A binder to this site on a histidine phosphatase family protein from Bacillales has a mixed chemical problem to solve. Arginines, histidines and glutamates lie alongside aromatic and aliphatic side chains, so it must cover nonpolar surface while finding partners for the polar groups it takes out of water. The binder here is a nanobody of 123 residues. All the structures and binding outcomes that follow are computed, not measured.

Target sequence: MGDAITIHLIRHGKTQANTERKYIGHTDEPILPLQPVHIAVQPTIVYGSDLKRCQQTAACYFPQVPYEASADLRELDFGQFEMKTYEQLKDDPHYRKWLANPAQVTPPSGESFQALKERVGHAVQQIITGPGQYTFVVHGGVIRLLLAQFSQQPFEGLHAEHHLLYSCYWSHFSAWKEGERCTSISEVPIMVNDSM

Starting nanobody: EVQVVESGGGLVQPGGSLRLSCAASGFTGDFTYYSFAWYRQAPGNQHERVAIINGNGFARYPDSVKGRFTISRDNAKNTGYLQMNSLKSEDTAVYYCARKEAGFFGPDDEEYWGQGTQVTVSS

In silico complex, binder last:
């Protein structure tokens, strides 16, 4: 049936900030070397944020495939928490308030969770206009947000792992359009060379 | 300080059952923002996640164990459990519990791992 929709979500490759366990949102850091291997999808176009790490990851996984960038698909702007670790922030009262209620508290000089939800939701609605397959290379927070929406599960209970292909399926476009829970979600490893 | 300790491993015949426990201690904050996950590793293989459960009770499993393994949690005891039924020889591995930050917007998920508990199925 040609009315189905599949949404593929891929987290960008690791950056130095990721390996150092720093918050990285709008900071535009490149990925670390990413060894291209086999991936189970063959898109004709890739969507993702305009940040370097998403563009570079898409180029590694899908060489010569057009990439459509959107600033609305960026990770949360962590504001004053950007490029800092938990250990650096743990005694900061603004950080502690944010950890206690991140859905309602905004990082100083950063972005609210509601603002993230609105801009990502808008971007996805602009991109997904009919049945078919859509492939996104985006950020951890963006994947968790979309998975929470698609599975109708809490955001805080979801994880977005590197090197994992998330695929969400609806049997009919109208089901997706009306906000119904996806029929299934698969998690398939993106091929990692064991010699690495 | 913070600790994650597995227990309940052992030797069991094919078709048998085991229940693993994962006790987390030394953590502060709301337990509902943490996931428990179980991973296994046989010699020469990569870690395989066999179950994960969030603070709301949402559990996920790979096809290799779906229908045979059940993850659960007792938030009052800060403990996660893995019930393993219909065990097969290929389930033989060291099983590790990880307590994973599942709250909002961590830099990458902070993970605390136990030492592992050996599960051996059959001869």
């Amino acid at each position: 049936m040609g009315d189905a929709i599949t949404i593929h979500l891929i987290r960008h490759g690791k950056t130095q900030a990721n390996t150092e366990r720093k918050y990285i949102g709008h900071t535009d850091e490149p990925i670390l070397p990413l060894q291209p291997v086999h991936i189970a999808v063959q898109p004709t176009i890739v969507y993702g944020s305009d940040l370097k790490r998403c563009q570079q990851t898409a180029a590694c996984y899908f060489p010569q495939v057009p990439y459509e960038a959107s600033a609305d698909l960026r990770e949360l702007d962590f504001g004053q928490f950007e490029m800092k670790t938990y250990e650096q922030l743990k005694d900061d009262p603004h950080y502690r308030k944010w950890l206690a209620n991140p859905a309602q508290v905004t990082p100083p000089s950063g972005e609210s969770f509601q603002a993230l939800k609105e801009r990502v939701g808008h971007a996805v609605q602009q991109i997904i206009t009919g049945p078919g397959q859509y492939t996104f290379v985006v950020h951890g927070g963006v994947i968790r947000l979309l998975l929470a929406q698609f599975s109708q599960q809490p955001f805080e209970g979801l994880h977005a792992e590197h090197h994992l292909l998330y695929s969400c399926y609806w049997s009919h476009f109208s089901a997706w359009k009306e906000g119904e829970r996806c029929t299934s979600i698969s998690e398939v490893p993106i091929m990692v060379n064991d010699s690495m | 300080e913070v600790q994650v300790v597995e227990s309940g491993g052992g030797l069991v015949q094919p078709g048998g059952s085991l229940r693993l426990s994962c006790a987390a201690s030394g953590f502060t904050g709301d337990f509902t923002y943490y996931s428990f996950a179980w991973y296994r590793q046989a010699p020469g293989n990569q870690h395989e996640r066999v179950a994960i459960i969030n603070g709301n009770g949402f559990a996920r499993y790979p096809d290799s164990v779906k229908g045979r393994f059940t993850i659960s949690r007792d938030n009052a005891k800060n403990t996660g459990y893995l019930q393993m039924n219909s065990l097969k020889s290929e389930d033989t591995a060291v099983y590790y519990c990880a307590r994973k930050e599942a709250g909002f917007f961590g830099p990458d998920d902070e993970e605390y791992w136990g030492q592992g508990t050996q599960v051996t199925v059959s001869s």

Numbering runs sequentially along each chain, without an antibody scheme. In the starting model, the binder's CDR3 loop sets Phe104 and Phe105 against largely nonpolar surface and reaches the target's Arg11 and Arg21 with acidic residues. CDR2 lies over the stretch around target Gly157.

## Candidate 1: positions 58 and 107

Phenylalanine 58 goes to lysine in CDR2, and proline 107 to aspartate in CDR3. The phenylalanine rests on the target's Gln153 and Leu158, the proline on its Arg21 and Tyr23. The pair is predicted to impair binding. No reliable pose emerges; replacing packed rings with charges may be costly, but neither substitution can be singled out.

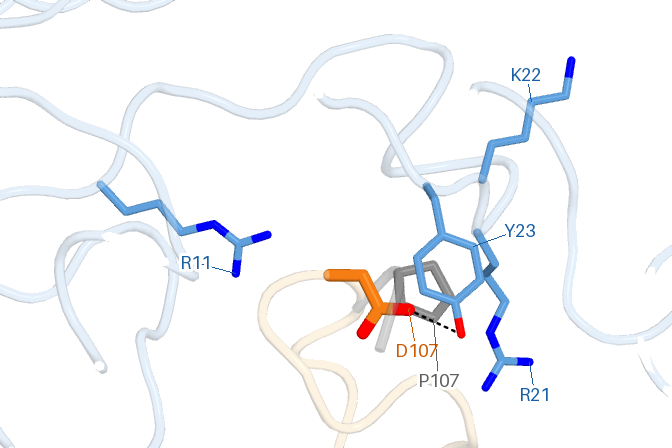
Proline 107 to aspartate near target Arg21 and Tyr23, with the old side chain gray, the new one orange and target residues blue. The close-ups each come from a single predicted structure, whose polar contacts are dashed; the text follows the consensus of the predictions, so the two can differ.

## Candidate 2: position 108

Aspartate 108 to glutamate lengthens a CDR3 residue that forms a salt bridge with the target's Arg11, touches its Asn18 and makes a backbone hydrogen bond to its Arg21. The predicted effect is positive, and this becomes the working design. Glu108 keeps those contacts and adds a hydrogen bond to Asn18, probably because the extra methylene lets the carboxylate reach further.

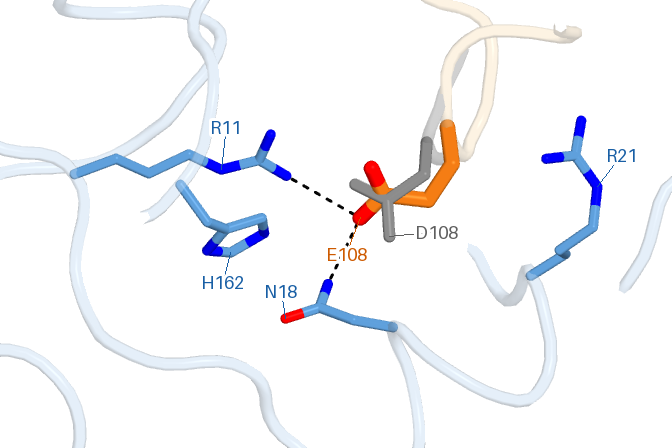
Aspartate 108 to glutamate among target Arg11, Asn18, Arg21 and His162.

## Candidate 3: position 111

Glutamate 111 to tyrosine alters a CDR3 residue with no persistent target contact. It is expected to reduce affinity and is set aside. The variant cannot be placed with confidence, so the contacts offer no explanation.

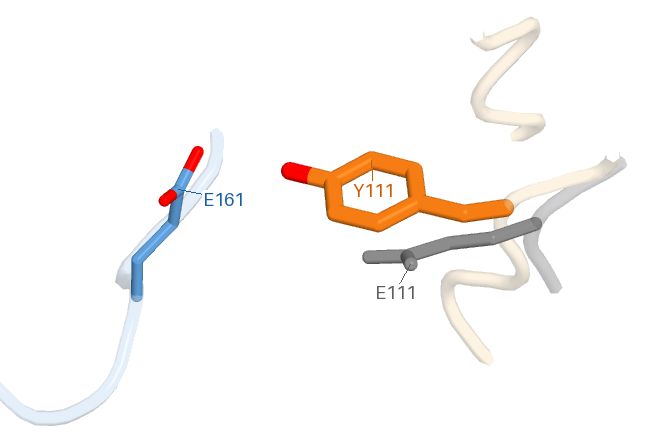
Glutamate 111 to tyrosine near target Glu161, with the variant laid onto the earlier design's pose.

## Candidate 4: position 58

Phenylalanine 58 to methionine replaces the CDR2 ring now lying on the target's Ser151, Gln153 and Leu158. The predicted effect is strongly negative, and no dependable pose is found. Methionine is also nonpolar, which suggests that the ring's flat, rigid shape matters here.

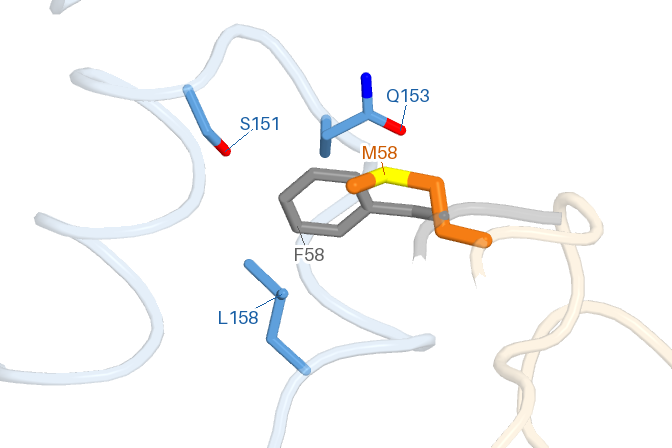
Phenylalanine 58 to methionine beside target Ser151, Gln153 and Leu158.

## Candidate 5: positions 100 and 109

In CDR3, lysine 100 changes to isoleucine and aspartate 109 to proline. Both old residues touch the target's His159; the aspartate also hydrogen-bonds to it, while the lysine pairs with target Glu161. This candidate is predicted to impair binding. Ile100 still meets the histidine and Pro109 keeps a backbone bond to target Arg21, but the side-chain hydrogen bond and the salt bridge disappear. Either loss could be responsible.

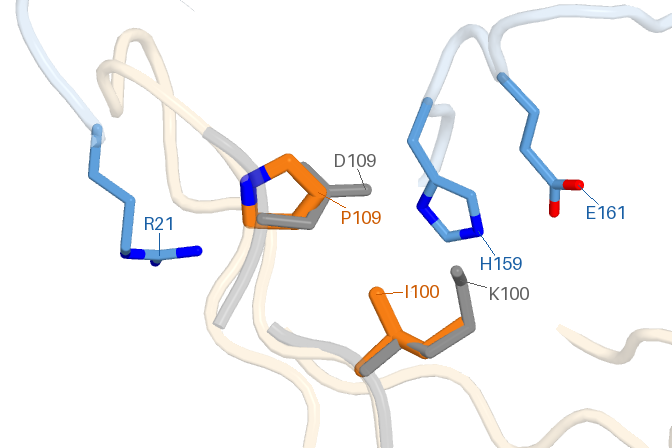
Lysine 100 to isoleucine and aspartate 109 to proline, with target Arg21, His159 and Glu161.

## Candidate 6: positions 100 and 110

Lysine 100 to isoleucine now accompanies glutamate 110 to tyrosine. The lysine contacts the target's His159 and Glu161, whereas the glutamate only grazes its Arg21. The combination is expected to enhance affinity, and both substitutions are kept. Ile100 sits against the histidine and Tyr110 against the arginine, whose flat guanidinium group generally suits an aromatic neighbour. The lysine's salt bridge appears dispensable, although the credit cannot be divided.

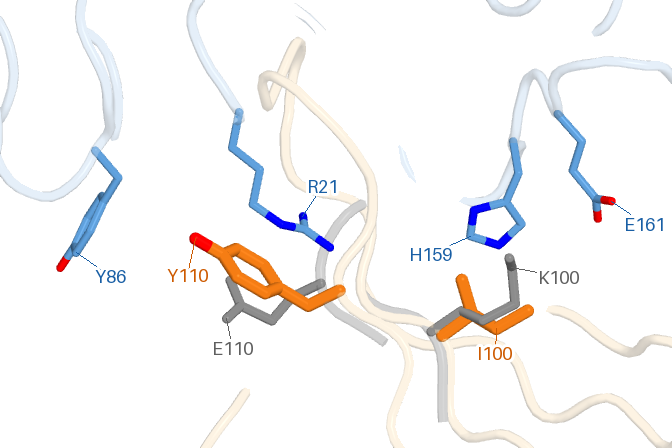
Lysine 100 to isoleucine and glutamate 110 to tyrosine, with target Arg21, His159 and Glu161.

## Candidate 7: positions 58 and 105

Phenylalanine 58 to tyrosine and phenylalanine 105 to tyrosine each add a hydroxyl. The first ring covers the target's Ser151, Gln153 and Leu158; the second fills a target pocket that includes Leu76, Phe78, Trp98, Phe113, Leu116 and Phe155. The pair is predicted to impair binding severely. Tyr58 retains only Gln153, and Tyr105 leaves the pocket for target Leu99. The cost of burying a hydroxyl at either position may drive this rearrangement.

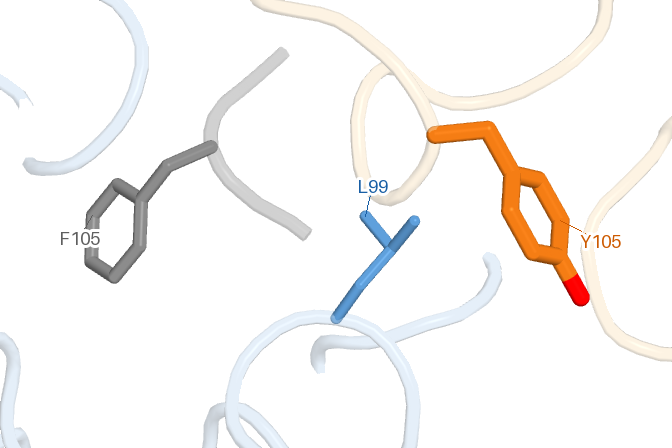
Phenylalanine 105 to tyrosine near target Leu99, with the old binder laid onto the new pose.

## Candidate 8: position 106

Glycine 106 to serine adds a side chain where CDR3 just brushes the target's Tyr23 and Arg144. The predicted effect is negative. Serine still skims the tyrosine, and the binder's Phe104 and Phe105 even gain contacts, so the interface does not explain the result. The loop may prefer glycine's conformational freedom.

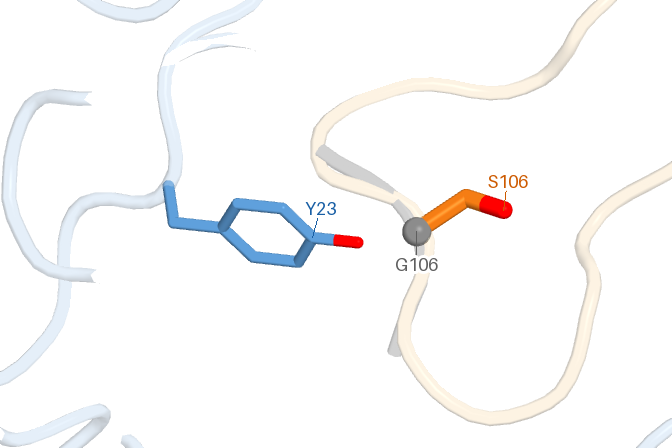
Glycine 106 to serine beside target Tyr23.

## Candidate 9: positions 30, 56 and 111

Aspartate 30 goes to glutamate in CDR1, asparagine 56 to histidine in CDR2, and glutamate 111 to tyrosine in CDR3. Only the asparagine has a steady contact, with target Pro154. The set is predicted to improve binding and enters the working design.

Glu30 forms a salt bridge with target Arg96 and a hydrogen bond with target Tyr86, His56 stays on the proline, and Tyr111 lightly touches target Glu161. The binder's Asn54 also shifts its hydrogen bond from target Gln153 to the backbone of target Gly157. Glutamate's longer reach is a plausible contributor, though it is not isolated. Since Tyr111 was unfavorable alone, its companions may offset it or change its setting.

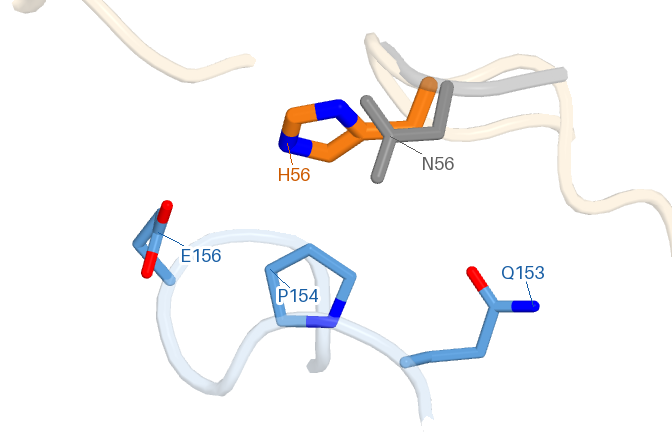
Asparagine 56 to histidine near target Gln153, Pro154 and Glu156.

## Candidate 10: positions 33 and 109

Tyrosine 33 to valine, in CDR1, comes with aspartate 109 to proline. The tyrosine leans on target Glu156, and the aspartate's side chain engages target His159. Together the substitutions are expected to reduce affinity. Val33 still reaches the glutamate, but Pro109 loses the histidine, and hydrogen bonds from binder Gly103 to target Arg144 and from binder Glu108 to target His162 vanish. This hints at a disturbed CDR3.

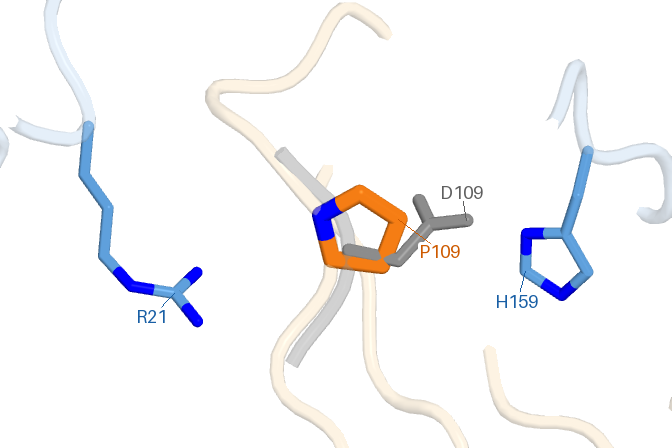
Aspartate 109 to proline with target Arg21 and His159.

## Candidate 11: positions 33 and 60

Tyrosine 33 to valine is next paired with arginine 60 to leucine in CDR2. The tyrosine contacts target Glu156, and the arginine makes a salt bridge with target Glu187. The predicted effect is positive, and both are carried forward. Val33 makes only glancing contact, while Leu60 lies against the target's Ile185 and Glu187. In the binder's framework, Gln46 gains a hydrogen bond to the backbone of target Val192, and Asp63 to target Ser186. A compact nonpolar residue may let this target strand settle closer, though valine could also contribute.

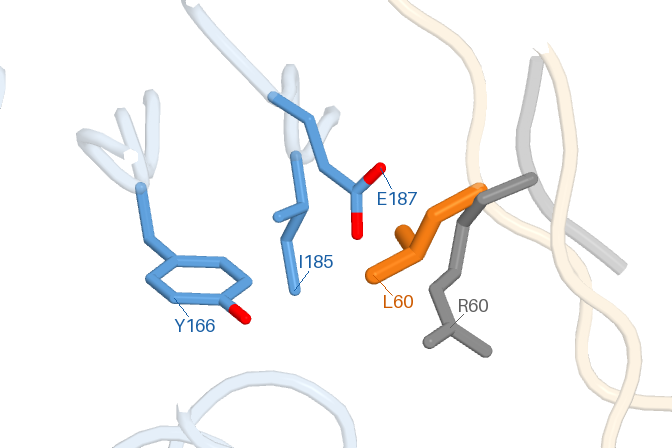
Arginine 60 to leucine beside target Tyr166, Ile185 and Glu187.

## Candidate 12: positions 101 and 109

Glutamate 101 to aspartate shortens a CDR3 residue with no stable target partner, while aspartate 109 to proline replaces one bonded to target His159. The candidate is predicted to impair binding. Asp101 remains unengaged, the bond to the histidine goes, and the framework loses its hydrogen bonds to target Ser186. Proline is the likelier cause, but this pair cannot establish that.

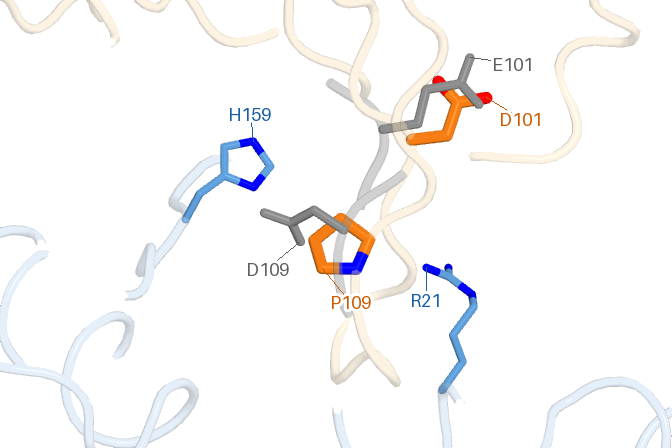
Glutamate 101 to aspartate and aspartate 109 to proline, with target Arg21 and His159.

## Candidate 13: position 109

Aspartate 109 to proline now stands alone. The aspartate bonds to target His159 through its side chain and to target Arg21 through its backbone. The substitution is expected to reduce affinity. Only the backbone bond survives, and the binder also loses Ser35's packing on the histidine and the framework bonds to target Ser186. Proline is thus unfavorable in itself, probably because it removes the carboxylate and constrains the loop.

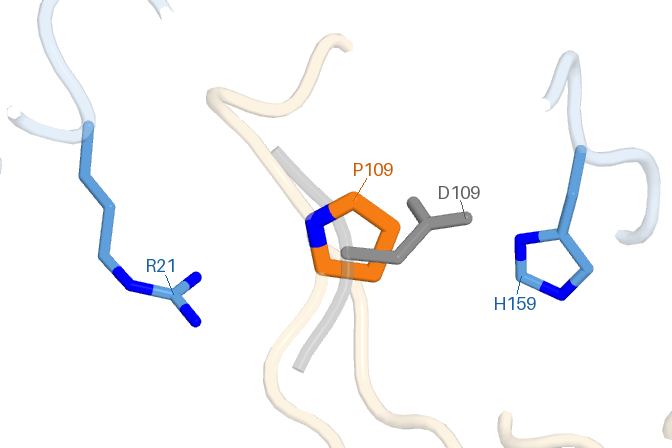
Aspartate 109 to proline beside target Arg21 and His159.

## Candidate 14: positions 33, 109 and 110

The substitutions are valine 33 to threonine, aspartate 109 to proline and tyrosine 110 to arginine. On the target, the valine skims Glu156 and Gly157, the aspartate bonds to His159, and the tyrosine covers Arg21. The predicted effect is strongly negative. Thr33 has no lasting contact, Pro109 again loses the histidine, and Arg110 puts positive charge beside the target's arginine. Repulsion plausibly compounds the cost of proline.

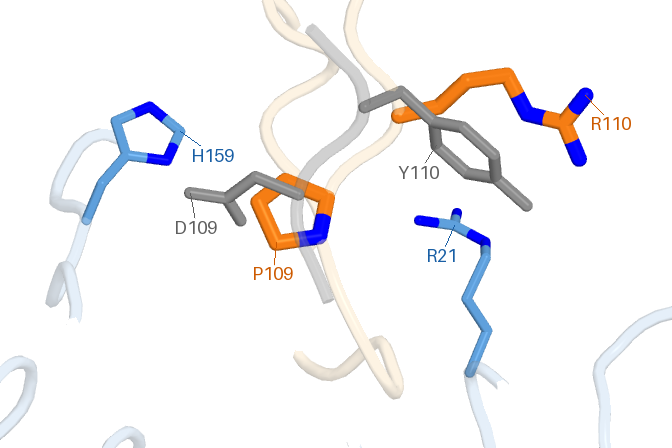
Aspartate 109 to proline and tyrosine 110 to arginine, with target Arg21 and His159.

## Candidate 15: position 32

Threonine 32 to valine swaps a hydroxyl for a methyl at a CDR1 position with no regular target contact. Predicted binding is essentially unchanged, and the working design keeps threonine. Val32 does touch target Glu156, but a small nonpolar contact with a charged residue probably offers little.

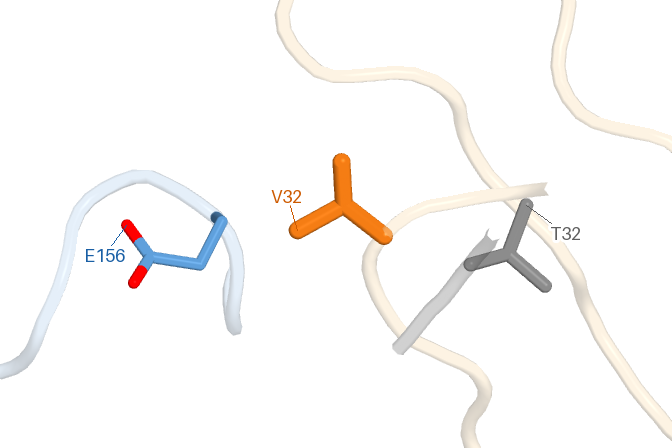
Threonine 32 to valine near target Glu156.

## Candidate 16: positions 36 and 109

Phenylalanine 36 to isoleucine, in CDR1, joins aspartate 109 to proline. The phenylalanine has no consistent target partner; the aspartate bonds to target His159 and Arg21. The pair is predicted to impair binding. Ile36 makes no steady contact either, and the bonds to the target's His159 and Ser186 are lost, much as with proline alone, which may account for the result.

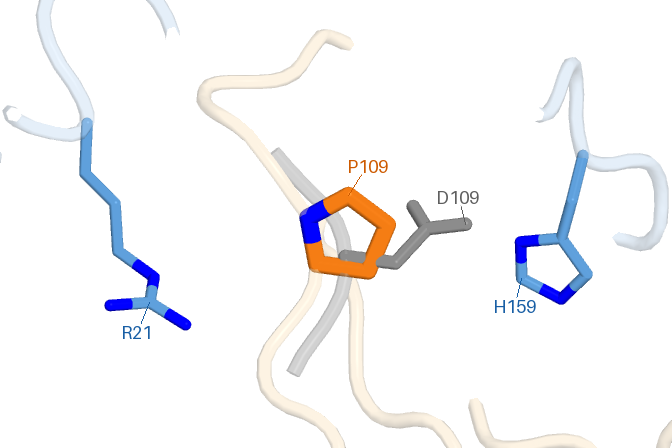
Aspartate 109 to proline near target Arg21 and His159.

## Candidate 17: positions 33 and 105

Valine 33 changes to asparagine and phenylalanine 105 to tyrosine. The valine brushes target Glu156 and Gly157, and the phenylalanine occupies the aromatic pocket. This candidate is expected to reduce affinity. Asn33 stays peripheral, while Tyr105 this time remains in the pocket and hydrogen-bonds to target Glu75. Bonds to the target's Tyr23 and Ser186 are lost elsewhere. The new bond may not repay the cost of burying a hydroxyl, although tyrosine is not tested alone.

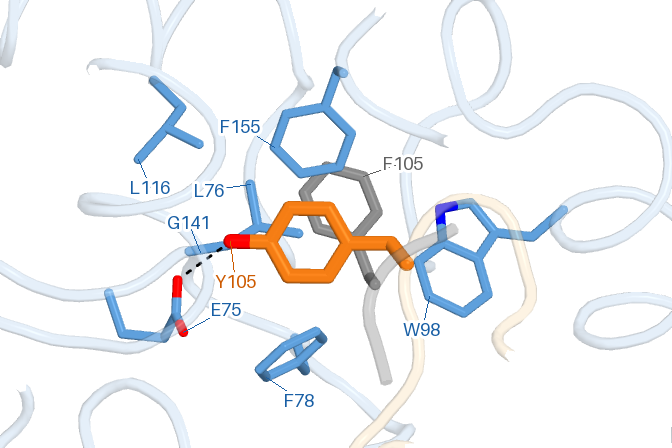
Phenylalanine 105 to tyrosine among target Glu75, Leu76, Phe78, Trp98 and Phe155.

## Candidate 18: positions 102 and 106

Alanine 102 to leucine and glycine 106 to serine both enlarge CDR3 residues. The alanine scarcely reaches target His159, and the glycine's backbone now bonds to target Tyr23. The predicted effect is neutral, and neither is adopted. Leu102 rests on the histidine, while Ser106 loses the backbone bond. Added packing may balance a penalty from serine, which was unfavorable alone.

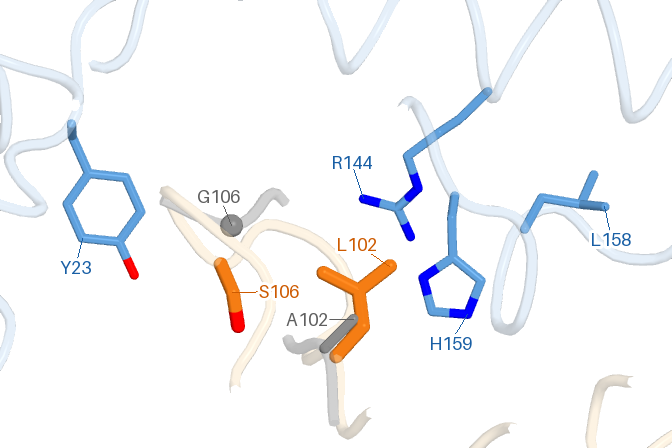
Alanine 102 to leucine and glycine 106 to serine, with target Tyr23, Arg144, Leu158 and His159.

## The resulting design

The best design is candidate 11, which is predicted to bind far better than the starting nanobody and has a confidently modelled interface. It carries Glu30, Val33, His56, Leu60, Ile100, Glu108, Tyr110 and Tyr111. In its model, Tyr111 hydrogen-bonds to target Glu161, while the contacts first seen for Glu30 no longer appear.

Final sequence: EVQVVESGGGLVQPGGSLRLSCAASGFTGEFTVYSFAWYRQAPGNQHERVAIINGHGFALYPDSVKGRFTISRDNAKNTGYLQMNSLKSEDTAVYYCARIEAGFFGPEDYYYWGQGTQVTVSS

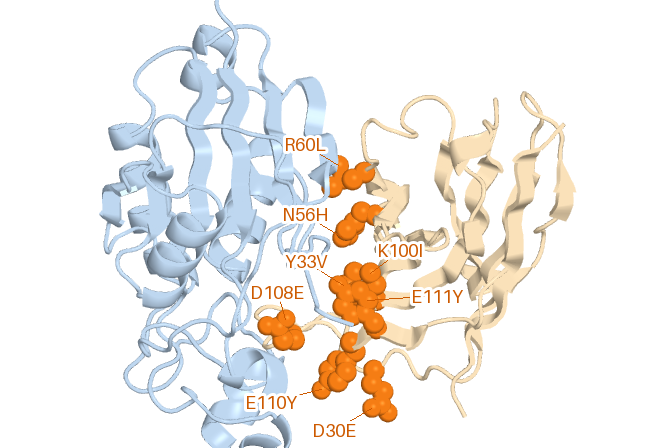
The whole final complex, with the target pale blue, the binder pale orange and side chains that differ from the start as orange spheres.

## What this target wants

The predictions favor a CDR3 with phenylalanines at 104 and 105, the latter in the pocket around the target's Phe78, Trp98 and Phe155. They favor glutamate at 108, reaching target Arg11, Asn18 and His162, and aspartate at 109 for target His159. Isoleucine at 100 and tyrosine at 110 are favored as a pair, against target His159 and Arg21 respectively.

In CDR2, the models prefer phenylalanine at 58. Leucine at 60, introduced with valine at 33, suits the target strand from Ile185 to Glu187, where the framework adds polar contacts.

The predictions argue against proline at 109, methionine at 58 and, on its own, serine at 106. With less certainty, because the evidence comes from combined substitutions, they also disfavor a hydroxyl on the ring at 58 or 105, lysine at 58, aspartate at 107, and a positive charge at 110 facing the target's Arg21.